Side-chain replacements in a nanobody against a HigA antitoxin

The target was a HigA family addiction module antidote protein from Bacteroidota, possibly a single domain of it.

Target sequence: MKKLRNISPGEVLQEEFLKPLNISQAKISKELGITPTRISEIINGNRRISADTAVRLSAFFGNSPKFWLGLQNDYEIENELIKNSFDLKQINRLKIGDFIKF

Starting nanobody: QVQLVESGGGLVQAGGSLRLSCAASGRTDSINTIGWFRQAPGKEREIVGAIKWQIGITYYADSVRGRVTISRDYAQNTVYLQMNSLKPEDTAVYYCAAEVRFSRKWPKSPEDYGYWGQGTQVTVSS

The two are predicted to dock like this:
Amino acid sequence: MKKLRNISPGEVLQEEFLKPLNISQAKISKELGITPTRISEIINGNRRISADTAVRLSAFFGNSPKFWLGLQNDYEIENELIKNSFDLKQINRLKIGDFIKF
Amino acid sequence: QVQLVESGGGLVQAGGSLRLSCAASGRTDSINTIGWFRQAPGKEREIVGAIKWQIGITYYADSVRGRVTISRDYAQNTVYLQMNSLKPEDTAVYYCAAEVRFSRKWPKSPEDYGYWGQGTQVTVSS
Repeated sequence: MKKLRNISPGEVLQEEFLKPLNISQAKISKELGITPTRISEIINGNRRISADTAVRLSAFFGNSPKFWLGLQNDYEIENELIKNSFDLKQINRLKIGDFIKF
Repeated sequence: QVQLVESGGGLVQAGGSLRLSCAASGRTDSINTIGWFRQAPGKEREIVGAIKWQIGITYYADSVRGRVTISRDYAQNTVYLQMNSLKPEDTAVYYCAAEVRFSRKWPKSPEDYGYWGQGTQVTVSS
């Protein structure tokens, strides 16, 4: 079973929103009141989607800010799991049941 | 973490119309695509059409093109399948399904969808 590539929120914005709706980066930059540089950095994966950006995107597209923040969270979590897999294996799972038995 | 419930199935005369509903609950903000599938007796599930949940763009299979319309009410977490000019060969169990993974292509196979409703029977009499 092949593992899916970790897709950035910026790639989702470009491929699932801008391209299908025929919206340029210049147009969305103007509509959101965000510089074209900031938009291009998000699309290229070099800038995270902040809560401020998520709310602006949601106001424009009519969807939930939690959609954008969820994409960002999932992206960052997957990257951390890949980046720090050895260190994470060193962490012992807390055994909640041991605390409750007494 | 998405639950789907279809409704609106029933018996209808050939040439008639029927509107199916798919109510989504749970983590609905994560949905990319809602698809409508059907399964006639003895056949495989086949796509009827799909909607990109976040932007409302639709896809329709060739076998139903021009006879069905998919729409959504984003605020009510509901997708509709309007079927017109129904034929006896449209008789099937109809399912809605949700894809939460992102793809640049329309998910057209049942394997692309992770969450499924229980289905609603549509019977078209001649």

The site was largely helical. It combined hydrophobic target residues (Ile7, Val12, Phe17, Pro20, Leu21, Phe67, Leu71) with acidic Glu11, Glu15 and Glu16, polar Asn63 and Ser64, and basic Lys66. Numbering runs sequentially along each chain, without an antibody scheme. All structures and binding outcomes here were computed, and none was measured.

The first mutant was Q54L. The nanobody's Gln54, in CDR2, lay against target Phe17 and Phe67 and hydrogen-bonded to Asn63. The mutant was inferior to the start by the score, and no reliable binding mode emerged. Leucine can pack against rings but has no side-chain hydrogen bond to offer, which may have been part of the cost.

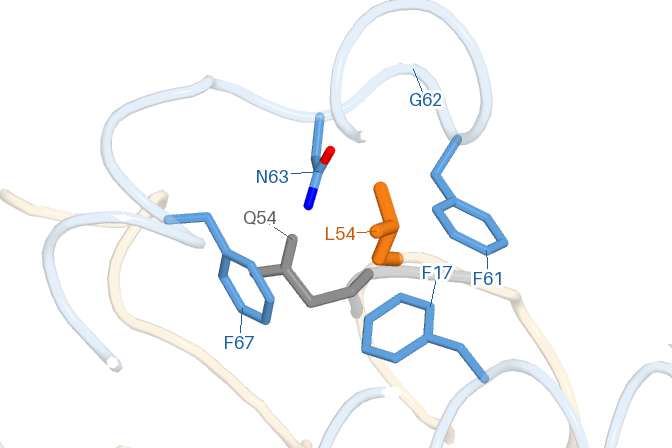
Q54L near target Phe17, Asn63 and Phe67, with the old side chain gray, the new one orange and target residues blue. These views use one predicted model apiece and draw its polar contacts as dashes; the description keeps to bonds found in a majority of the models.

K52H+F102Y altered CDR2 Lys52, salt-bridged to target Glu16, and CDR3 Phe102, which touched Val12, Glu16, Phe67 and Leu71. The pair was expected to reduce affinity, and its placement was uncertain. Histidine, shorter and mostly neutral, would replace lysine poorly in a salt bridge, though neither change was tested alone.

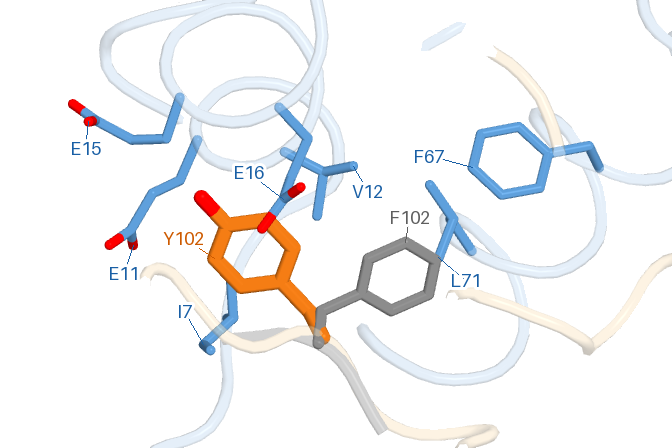
F102Y laid onto the earlier design's pose, near target Val12, Glu16, Phe67 and Leu71.

Q54N+R104Q shortened the side chain bonded to target Asn63 and replaced CDR3 Arg104, which paired with Glu11, touched Glu15 and sat near the like-charged Arg5. By the score this mutant was inferior, with no dependable complex. Shorter reach at 54 or the lost charge at 104 could have been responsible.

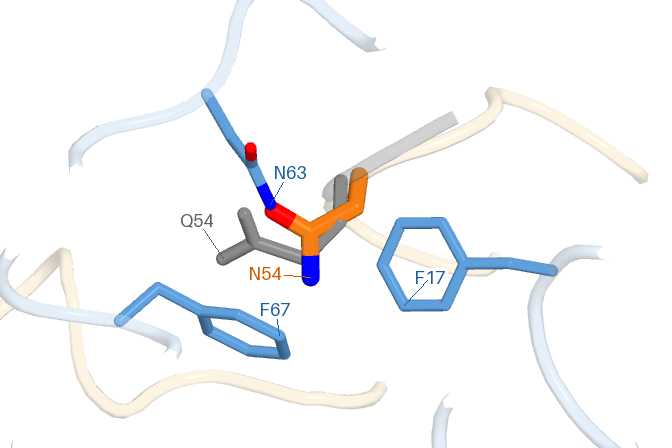
Q54N beside target Phe17, Asn63 and Phe67.

D29Y replaced a CDR1 aspartate resting against target Lys66. It was expected to enhance affinity and became the working design. Tyr29 touched the same lysine. A ring can lie along a lysine's hydrocarbon stem and interact with its charge, which plausibly gave a better contact.

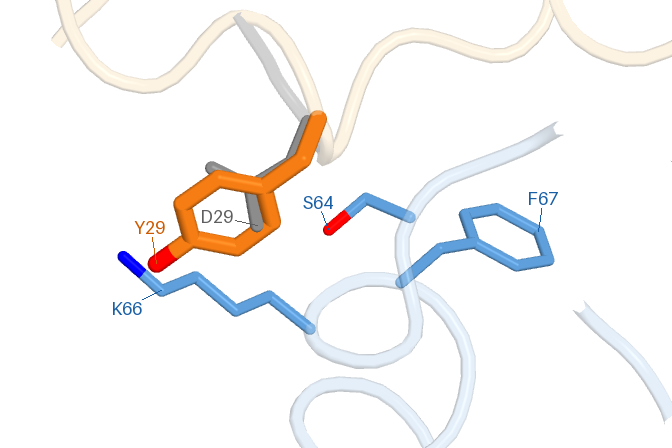
D29Y near target Ser64, Lys66 and Phe67.

Q54H put a ring in place of the glutamine that met target Phe17, Phe67 and Asn63. The score judged it inferior to the working design. Yet His54 kept both phenylalanine contacts and the hydrogen bond, and also packed against Asn63. These contacts did not explain the loss.

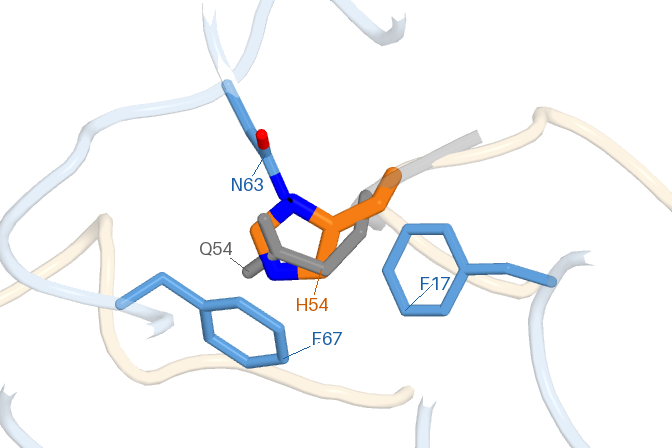
Q54H with target Phe17, Asn63 and Phe67.

Y29L exchanged the tyrosine on target Lys66 for a branched aliphatic residue. A large reduction in affinity was expected, and the nanobody could not be placed with confidence. Hydrophobicity alone was evidently not what made tyrosine useful here.

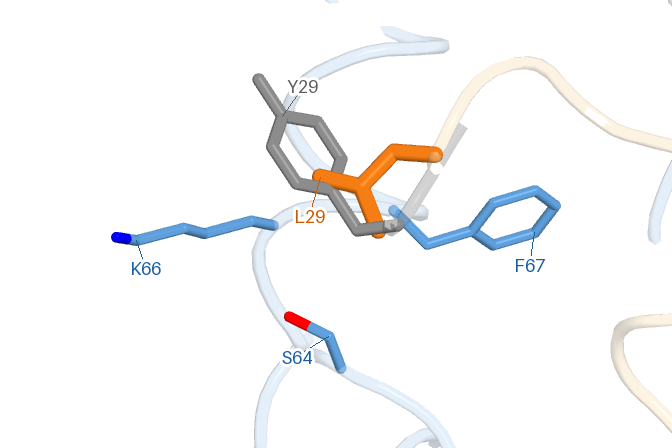
Y29L near target Ser64, Lys66 and Phe67.

R27H+K52H replaced CDR1 Arg27, which had no stable target contact in the working design, and Lys52, the partner of target Glu16. The mutant was far inferior by the score and had no settled pose. Losing the salt bridge was the likelier cause, although an effect of His27 on its loop could not be excluded.

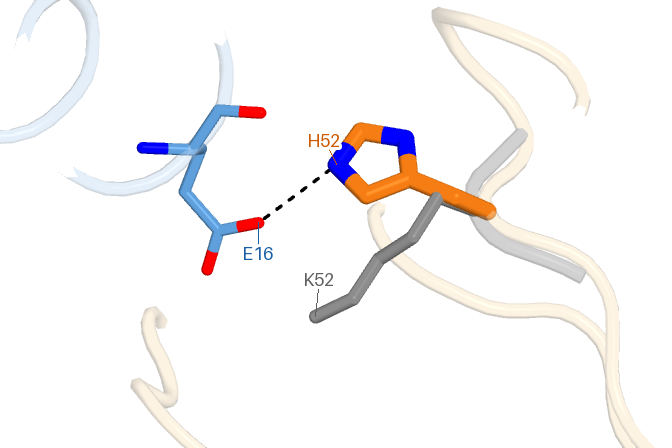
K52H beside target Glu16.

I57W+F102Y changed CDR2 Ile57, on target Pro20 and Leu21, and Phe102, on Val12, Glu16, Phe67 and Leu71. Expected affinity was essentially unchanged, so the working design stayed. Trp57 touched only Pro20. Tyr102 reached Ile7, kept Val12 and hydrogen-bonded to Glu16, but left Phe67 and Leu71. Elsewhere, the nanobody's Ile55 lost Leu21, and Arg104 moved away from both Glu11 and Arg5. Gains and losses may have cancelled.

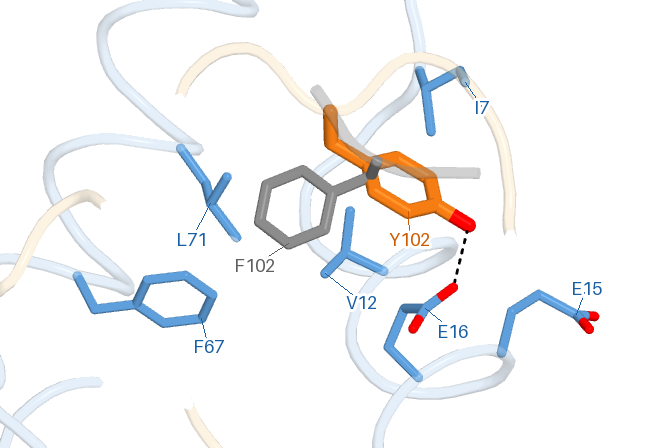
F102Y among target Ile7, Val12, Glu16, Phe67 and Leu71.

Y29L+F102V+S103A replaced the ring on target Lys66, the ring on the Val12 patch, and a CDR3 serine that only grazed Glu16. The combination was expected to reduce affinity sharply, and it yielded no trustworthy complex. Valine would fill less space than phenylalanine, but Y29L had caused a large drop by itself.

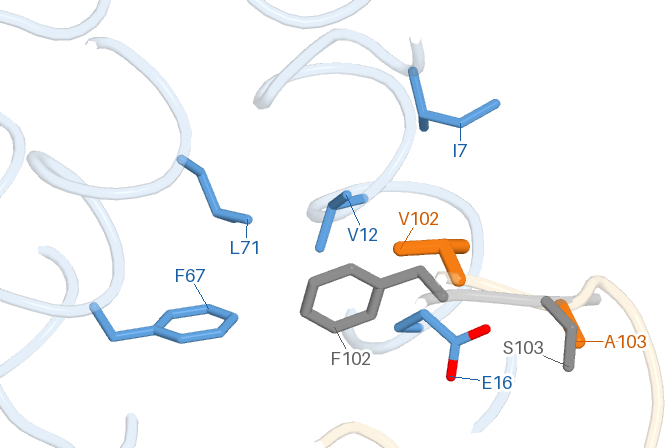
F102V and S103A near target Ile7, Val12, Glu16, Phe67 and Leu71.

Y29L+F102Y again changed the residue on target Lys66, while adding a hydroxyl to the ring beside Val12 and Glu16. The score rated it far inferior, and its position on the target was unresolved. Leu29 probably sufficed for this result, and Tyr102 did not rescue it.

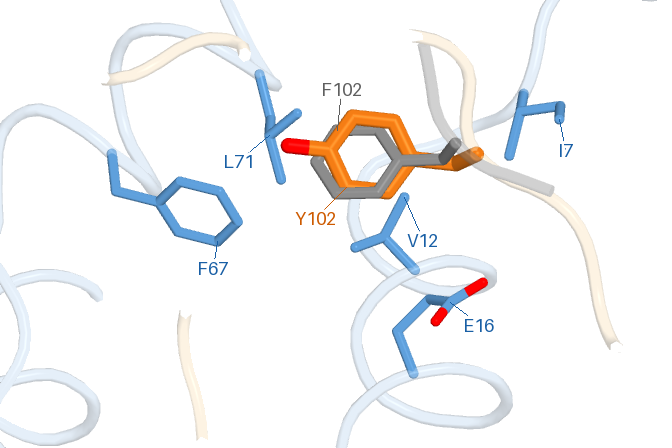
F102Y near target Ile7, Val12, Glu16, Phe67 and Leu71.

Y29F+N32D+Q54K removed the hydroxyl from the ring on target Lys66, charged a CDR1 asparagine lightly touching Glu16, and replaced the glutamine bonded to Asn63. Affinity was expected to fall greatly, and no convincing pose was found. Asp32 might have repelled Glu16, and Lys54 would have brought a charge against two phenylalanines. The effect of Phe29 could not be separated.

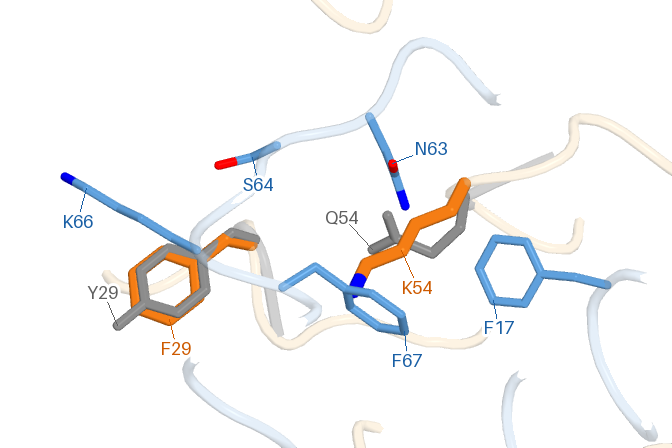
Q54K and Y29F laid onto the earlier design's pose, near target Phe17, Asn63, Lys66 and Phe67.

Y29W+I55G+R101D involved the tyrosine on target Lys66, CDR2 Ile55 on Phe17, Pro20 and Leu21, and CDR3 Arg101 on Leu4. This mutant was far inferior by the score, without a credible binding mode. Glycine would leave a hydrophobic patch uncovered and loosen the loop, but the larger ring or the reversed charge could also have contributed.

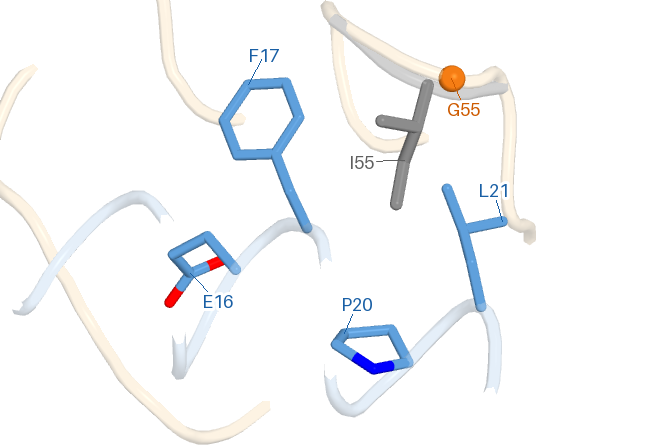
I55G laid onto the earlier design's pose, near target Glu16, Phe17, Pro20 and Leu21.

Y29P substituted proline for the tyrosine against target Lys66. It was expected to reduce affinity. The complex was still well defined, with Pro29 touching Ser64 and Lys66. Proline may have offered less surface along the lysine or constrained CDR1 unfavorably.

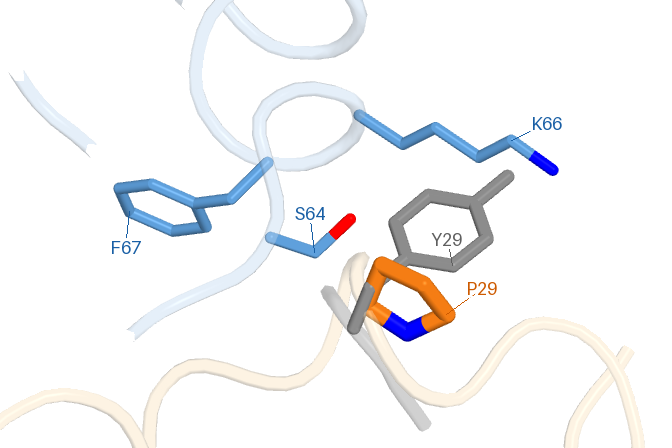
Y29P beside target Ser64, Lys66 and Phe67.

Y29N+R104Y replaced the tyrosine on target Lys66 and the arginine that, in the working design, formed salt bridges with Glu11 and Glu15 close to Arg5. Superior by the score, it became the new working design. Asn29 merely brushed Ser64, Lys66 and Phe67. Tyr104 lay across Glu11, Glu15 and Glu16, hydrogen-bonding to Glu11 and, through its backbone, to Glu16. The nanobody's Asn32 gained a hydrogen bond to Glu16, while Ile57 lost Pro20. Broader packing and relief of repulsion from Arg5 might explain the gain, but neither replacement was isolated.

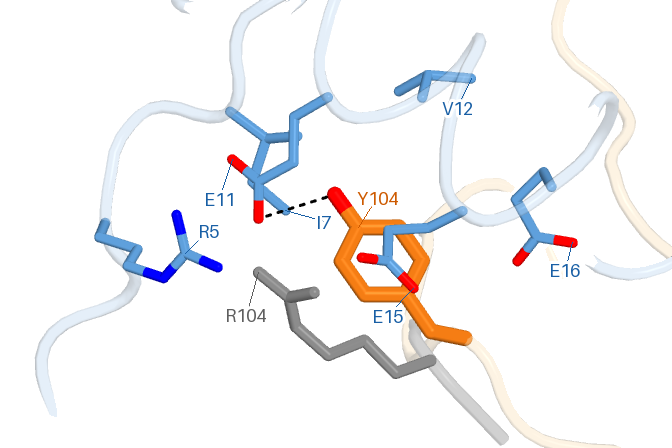
R104Y near target Arg5, Glu11, Glu15 and Glu16.

I55L+Y104K changed the isoleucine on target Phe17 and Leu21 and the tyrosine spanning the three glutamates. A steep loss of affinity was expected, and the complex became uncertain. Lysine might have revived the repulsion from Arg5 while giving up the ring's packing, or leucine's different branching might have fitted poorly.

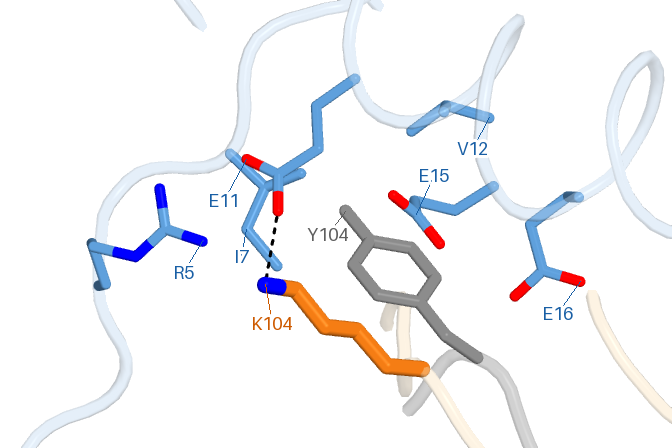
Y104K near target Arg5, Glu11, Glu15 and Glu16.

N29Y+N32F+F102W replaced Asn29, in loose contact with target Ser64, Lys66 and Phe67; Asn32, hydrogen-bonded to Glu16; and Phe102, on Val12, Glu16, Phe67 and Leu71. The mutant was far superior by the score and became the working design. Tyr29 again lay on Lys66. Phe32 took over the patch formed by Val12, Phe67 and Leu71, while Trp102 covered Ile7, Glu11, Val12, Glu15 and Glu16 and hydrogen-bonded to Glu16. Lys52 gained packing on Glu16 and Ile57 regained Pro20, whereas Tyr104 lost its Glu11 contacts and its backbone bond to Glu16. Two rings now shared a surface wider than Phe102 had covered, a likely source of the gain, though credit belonged to the three replacements together.

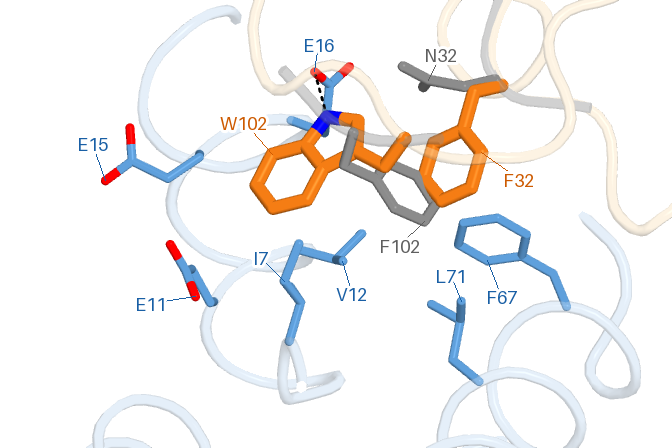
F102W and N32F among target Ile7, Glu11, Val12, Glu15, Glu16, Phe67 and Leu71.

This was the best design overall, carrying D29Y+N32F+F102W+R104Y relative to the start. It was expected to enhance affinity greatly, and its interface was predicted with confidence.

Final nanobody: QVQLVESGGGLVQAGGSLRLSCAASGRTYSIFTIGWFRQAPGKEREIVGAIKWQIGITYYADSVRGRVTISRDYAQNTVYLQMNSLKPEDTAVYYCAAEVRWSYKWPKSPEDYGYWGQGTQVTVSS

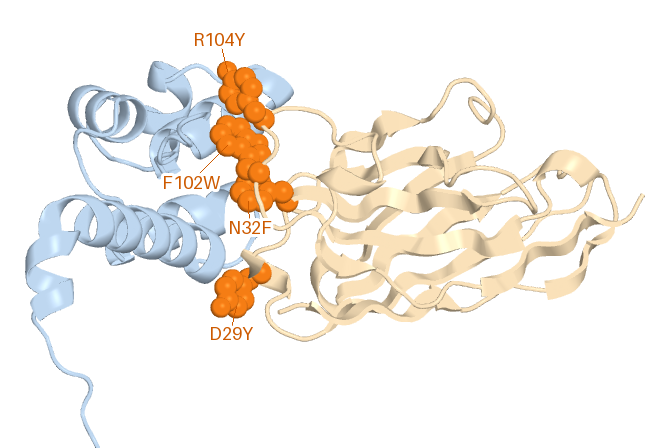
The whole final complex, with the target pale blue, the nanobody pale orange and side chains that differ from the start as orange spheres.

The predictions favored a binder with aromatic residues in complementary places: phenylalanine at 32 over target Val12, Phe67 and Leu71, tryptophan at 102 across Ile7 and the glutamates, and tyrosine at 29 along Lys66. In CDR2 they favored keeping Lys52 paired with Glu16, Gln54 against Phe17 and Phe67 with its bond to Asn63, and Ile55 and Ile57 on the hydrophobic patch around Pro20. Framework Tyr74, never varied, touched Asn63 and hydrogen-bonded to the Ser64 backbone. Tyrosine at 104 was retained, although it was not among the main final contacts.

The clearest replacements to avoid, by these predictions, were leucine or proline at 29 and leucine or histidine at 54, each unfavorable alone. Histidine at 52, asparagine or lysine at 54, glycine or leucine at 55, valine at 102 and glutamine or lysine at 104 appeared only in inferior combinations, so the case against each was weaker.